The starting design is a 94-residue minibinder against the alkaline proteinase inhibitor/outer membrane lipoprotein Omp19 domain-containing protein of an unclassified Acidovorax.

Target sequence: MPASRLAAQWEGPALVGQLQLRLIVLDAERGAVAAALTVGSPQCSGGLDSLGQWQRGILVLKPYRPEPDAAACEVQVRVDADGRRAWVSETGCGAYRGAACVFEGQLQAR

Starting design: NKKKFSNKELKSFLEKLLKKYYKKKGKSEKEIDEIVSKLMKEFDKIAKSSKNKEGSQFQMVIEFLIKLQEDEEIDDEVVEEIIKFLLNYEKLNQ

A model of the two together, with the target as the first chain:
Amino acid sequence: MPASRLAAQWEGPALVGQLQLRLIVLDAERGAVAAALTVGSPQCSGGLDSLGQWQRGILVLKPYRPEPDAAACEVQVRVDADGRRAWVSETGCGAYRGAACVFEGQLQAR
Amino acid sequence: NKKKFSNKELKSFLEKLLKKYYKKKGKSEKEIDEIVSKLMKEFDKIAKSSKNKEGSQFQMVIEFLIKLQEDEEIDDEVVEEIIKFLLNYEKLNQ
Repeated sequence: MPASRLAAQWEGPALVGQLQLRLIVLDAERGAVAAALTVGSPQCSGGLDSLGQWQRGILVLKPYRPEPDAAACEVQVRVDADGRRAWVSETGCGAYRGAACVFEGQLQAR
Repeated sequence: NKKKFSNKELKSFLEKLLKKYYKKKGKSEKEIDEIVSKLMKEFDKIAKSSKNKEGSQFQMVIEFLIKLQEDEEIDDEVVEEIIKFLLNYEKLNQ
């Protein structure tokens, strides 16, 4: 599925709270994307302002402005074949959210 | 030491860039003023909403570009130039 078919707005349940993803395609041929990902509940919030790379159904997000001395943060957004649902997981993103929530869960295209 | 554009500075940059873009597309000065004024009002709405949601300037720009693409036909070059400007801001302040 080409990057040009990616929905711009996504939302759905996180493990704790709600996820929201907004993205814009920068270069469809290269799969370059800019994205803002948030997670939120009454007790915890987080946000990732990111550059992304789309390839073969997976959008890999990395902070465009990494926090100094923070672990490398990567979020994977695995999009299903029809582009309607996605699954989100993260590695090393603790500097971008509270401890009680994670960038993990499901998204649906709006 | 992280420095940001103020929302006024960001708005001014977006306004200037969009006027340049529409001039290249052959729009008259009057048409440019009307279109860009409307778009800057949309930016103001997004910026006001972001204060209530603790959004970042990056997130505000993404929301603005999504709205712009829904309402206007713009080239990917304009989208990319706006994002490149935000990305290069840190380099200018190092």

The binder lays its third and fourth helices across the target's strands. Binder I62, L65, V79 and I83 cover a nonpolar patch around target I24, L26 and A34, while binder F58 and L87 meet target Y64. Binder E63 and E90 form salt bridges with target R22 and R65, respectively.

All structures and binding effects here are model predictions, and experiments might show otherwise. Each candidate is compared with the parent, the best design up to that point.

## Candidate 1

Swapping E to V at position 42 and I to L at position 66 gives a candidate that ranks worse. Position 42 makes no lasting target contact either way. Binder L66 shifts from target A8 and Q9 toward R22 and I24, and binder E63 loses its salt bridge. The leucine's different branching may disturb its neighbours, though neither swap is tested alone.

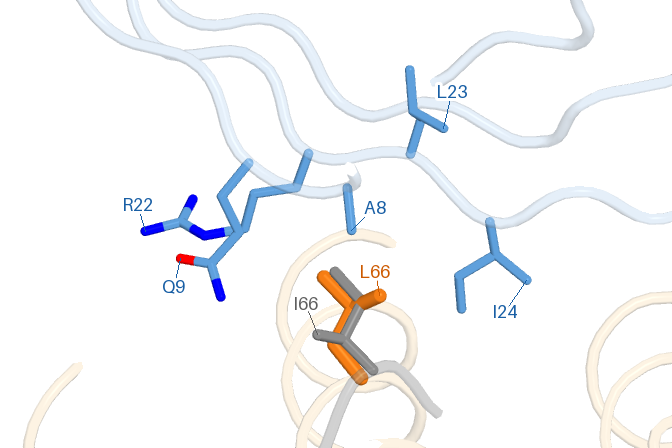
I to L at position 66 near target A8, Q9, R22 and I24, with the old side chain gray, the new one orange and target residues blue. In every panel, a dashed line is a polar contact in that particular model; the text goes by what most predictions agree on, which may be fewer bonds.

## Candidate 2

With F to S at position 58 and Y to F at position 89, the design is predicted to bind far worse. No reliable pose emerges. In the parent, binder F58 lies against target D49 and Y64, while binder Y89 only grazes target R65, so losing the ring at 58 is the likelier cause.

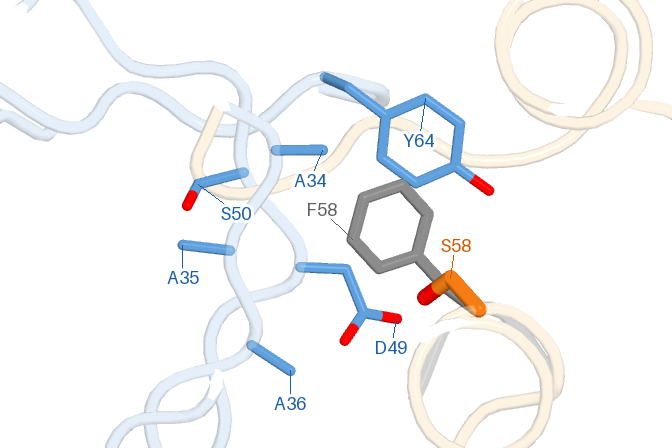
F to S at position 58, overlaid on the parent's pose near target D49 and Y64.

## Candidate 3

K to W at position 2 leaves the ranking essentially unchanged. The loop lysine brushes target P68, whereas tryptophan rests on target R65. This peripheral contact apparently adds little.

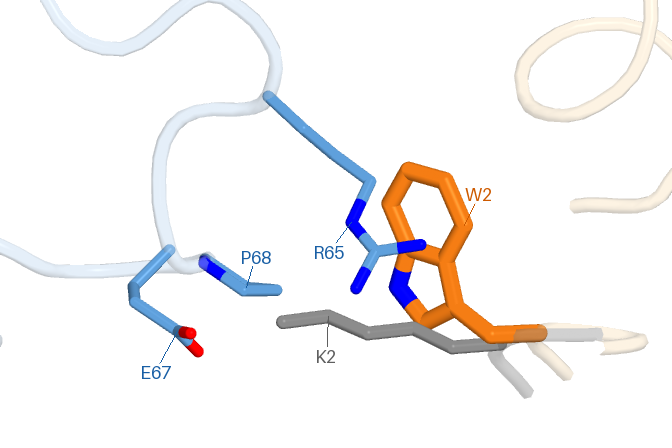
K to W at position 2, with target R65, E67 and P68.

## Candidate 4

F to G at position 58 with E to Y at position 63 is far inferior by the score. The complex cannot be placed with confidence. Glycine removes the ring and tends to destabilize helices, while tyrosine cannot make the salt bridge to target R22. Either could contribute.

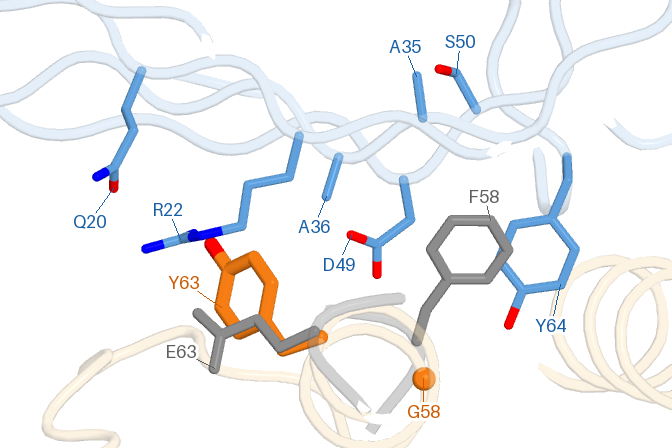
F to G at position 58 and E to Y at position 63, overlaid on the parent's pose near target R22, D49 and Y64.

## Candidate 5

The candidate carrying F to T at position 58 and Y to F at position 89 ranks far worse. Its pose is again uncertain. Every small replacement for binder F58 accompanies a steep drop, suggesting that target D49 and Y64 need a large packing partner, although a second swap is always present.

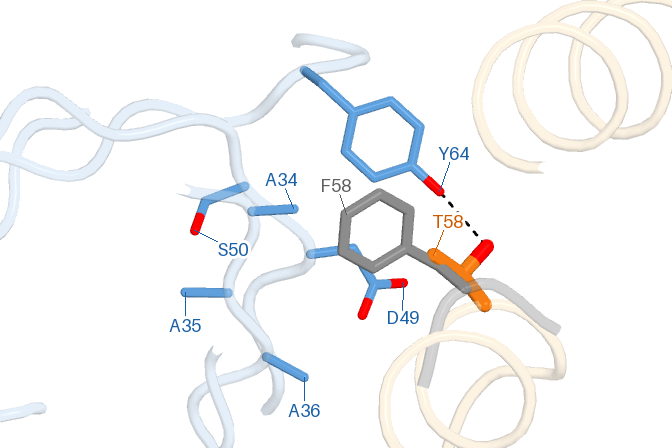
F to T at position 58, with target A35, D49, S50 and Y64.

## Candidate 6

K to D at position 53 and S to K at position 56 together rank about level with the parent. Binder K53 no longer sits near the like charge of target R22, but the hydrogen bond from binder S56 to target D49 also disappears. These loop effects may cancel, or both may be minor.

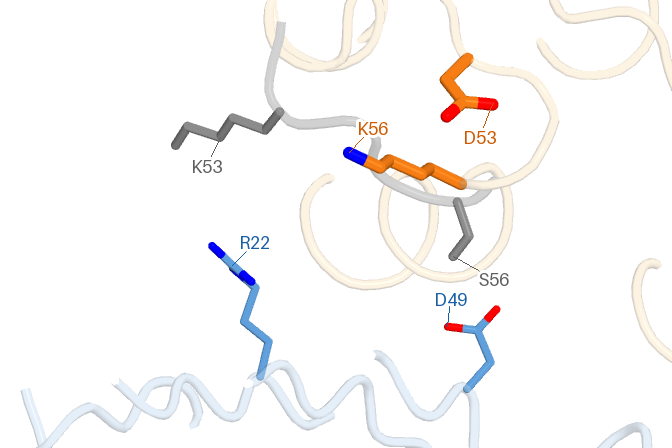
K to D at position 53 and S to K at position 56, with target R22 and D49.

## Candidate 7

Predicted binding hardly moves after E to Q at position 63 and E to N at position 90. Both salt bridges vanish, yet the amides still lie against target R22 and R65, and binder N90 adds a hydrogen bond to target Y64. Neither negative charge appears essential.

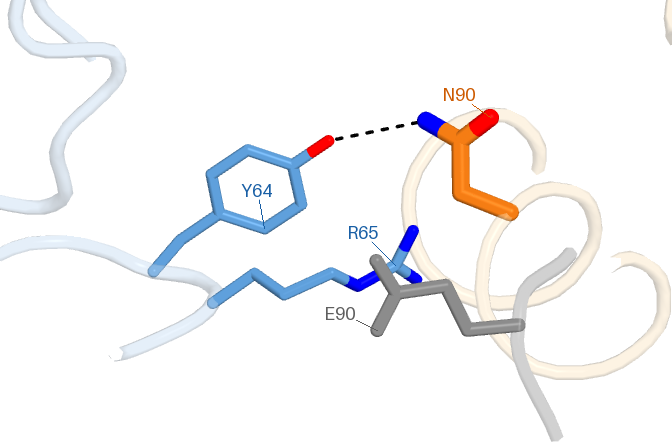
E to N at position 90 near target Y64 and R65, with the parent overlaid on the new pose.

## Candidate 8

V to A at position 79 ranks better. Valine presses against target I24, while alanine only skims target I24, V25 and L26. Binder I66 now reaches target L23 and binder E80 reaches target L26, so the smaller side chain may let the helices settle more favorably. This candidate becomes the parent.

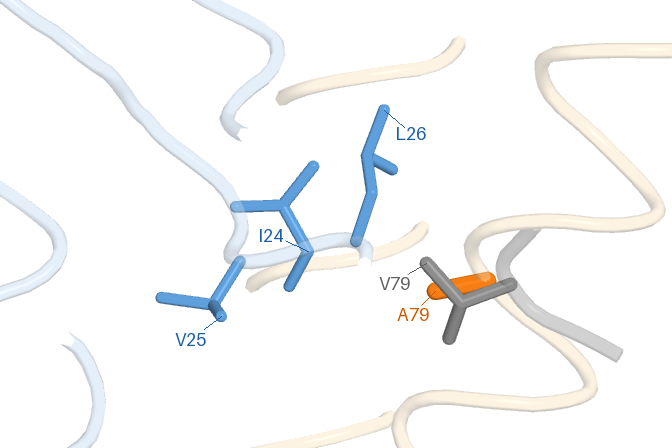
V to A at position 79, with target I24, V25 and L26.

## Candidate 9

Combining Q to W at position 59 with E to M at position 80 yields a design predicted to bind far worse. It has no dependable pose. Tryptophan may be too bulky where binder Q59 meets target A36, and methionine forfeits the salt bridge from binder E80 to target R30.

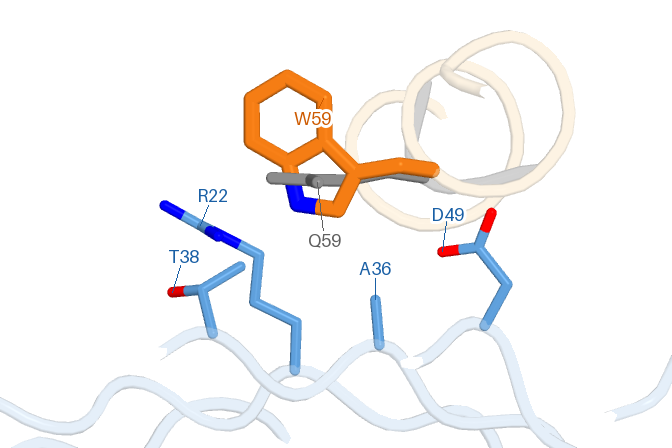
Q to W at position 59, with target R22, A36, T38 and D49.

## Candidate 10

I to E at position 62, paired with Q to L at position 69, ranks far worse. The placement becomes unreliable. Binder I62 sits centrally on target R22, L23 and A34, where burying a carboxylate is probably costly despite the nearby arginine. The loss of binder Q69, which contacts target I24, may also matter.

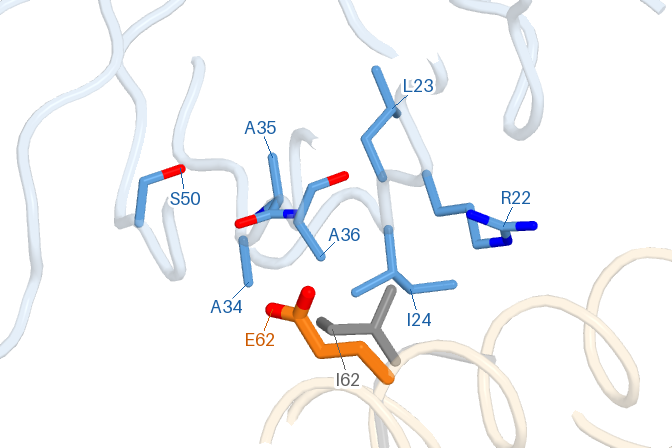
I to E at position 62, overlaid on the parent's pose near target R22, L23, I24 and A34.

## Candidate 11

E to D at position 63 with I to M at position 83 is far superior by the score. The shorter acid keeps the salt bridge to target R22. Flexible binder M83 retains target L26 and A34 and adds I24. Binder F58 gains target A35, and binder I62 gains I24 and A35, while contacts with target L23 and between binder Q69 and target I24 lapse. A closer fit over the nonpolar patch is plausible, but the credit cannot be divided. Both swaps are carried forward.

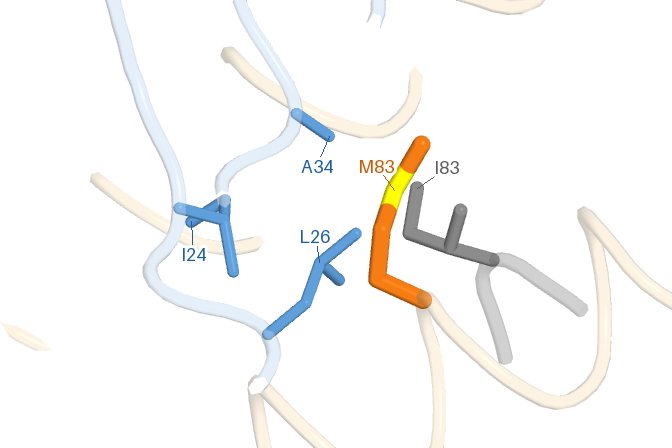
I to M at position 83, with target I24, L26 and A34.

## Candidate 12

After E to D at position 70 and A to S at position 79, the design ranks worse. Aspartate loses the hydrogen bond that binder E70 makes to target Q9, perhaps for lack of reach. Serine puts a hydroxyl beside nonpolar target residues, and binder K84 loses its hydrogen bond to the backbone of target L26.

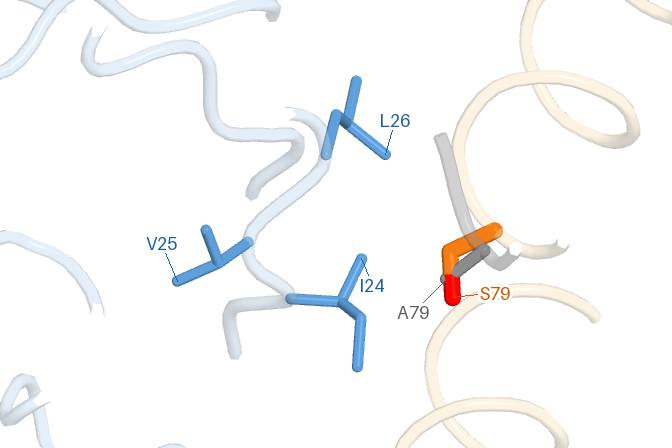
A to S at position 79 near target I24, V25 and L26, with the parent overlaid on the new pose.

## Candidate 13

Q to K at position 59 plus E to V at position 90 is predicted to bind better. Binder K59 gives up a hydrogen bond to target D49 and extends from target A36 to T38. Binder V90 trades the salt bridge with target R65 for a backbone hydrogen bond to target Y64, and binder F58 gains target A34. Packing may outweigh the new like-charge approaches of binder K59 and K91 to target R22 and R65, respectively. Both swaps enter the parent, their separate effects unknown.

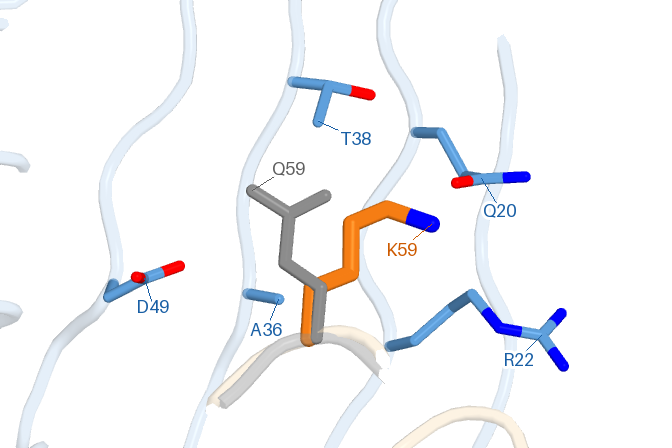
Q to K at position 59, with target R22, A36, T38 and D49.

## Candidate 14

D to N at position 33 and N to V at position 93 make no appreciable difference to the score. Position 33 has no steady contact with the target, and position 93 only grazes it. Binder L92 and Q94 lose backbone hydrogen bonds involving target R65, suggesting that these bonds are dispensable.

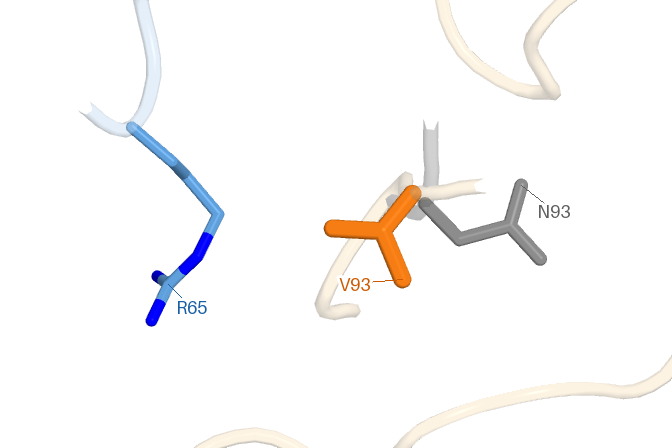
N to V at position 93, with target R65.

## Candidate 15

On its own, L to M at position 65 ranks worse. Both side chains contact target I24, and binder I66 now does too, but binder I62 and A79 lose their packing there and binder M83 leaves target A34. Branched leucine seems to support the surrounding fit better.

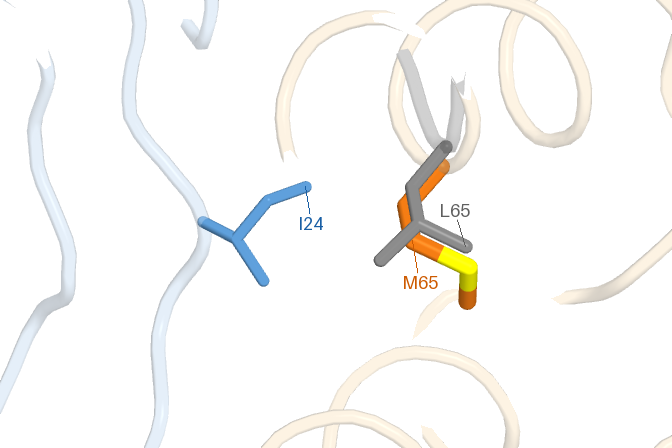
L to M at position 65, with target I24.

## Candidate 16

K to M at position 59 with I to F at position 62 is far inferior by the score. Binder M59 moves from target A36 and T38 to D49, and binder F62 spreads onto target L23 and A36. Meanwhile, binder F58, D63 and I66 lose packing with target S50, R22 and A8, respectively. The ring may crowd the interface despite its wider reach.

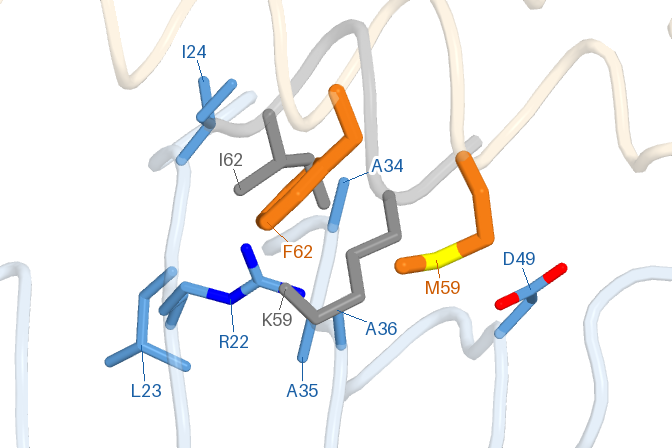
K to M at position 59 and I to F at position 62, with target R22, I24, A34, A36 and D49.

## The final design and the target's preferences

Candidate 13 is the best overall and ranks far better than the start, with a confidently predicted interface. It carries Q to K at position 59, E to D at position 63, V to A at position 79, I to M at position 83 and E to V at position 90.

Final design: NKKKFSNKELKSFLEKLLKKYYKKKGKSEKEIDEIVSKLMKEFDKIAKSSKNKEGSQFKMVIDFLIKLQEDEEIDDEVAEEIMKFLLNYVKLNQ

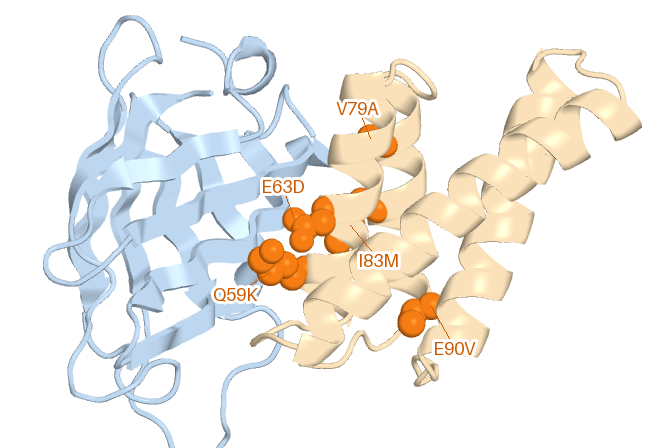
The final complex, with the target pale blue, the binder pale orange and side chains that differ from the start as orange spheres.

The predictions favor closely fitted nonpolar side chains over target I24, L26, A34 and A35: binder I62, L65 and M83, with a small alanine at 79. They also favor an aromatic ring at binder position 58 and leucine at 87 beside target Y64, and isoleucine at 66 near target A8 and Q9. Around this core, the preferred design places binder D63 against target R22, binder E70 within reach of target Q9, and binder K59 along target A36 and T38. Salt bridges appear less important than fit, and the tested swaps near the binder's ends bring no gain.

The predictions argue against methionine at binder position 65. More tentatively, since these swaps come in pairs, they disfavor small residues at 58, tryptophan at 59, a charge or a ring at 62, leucine at 66 and a hydroxyl at 79.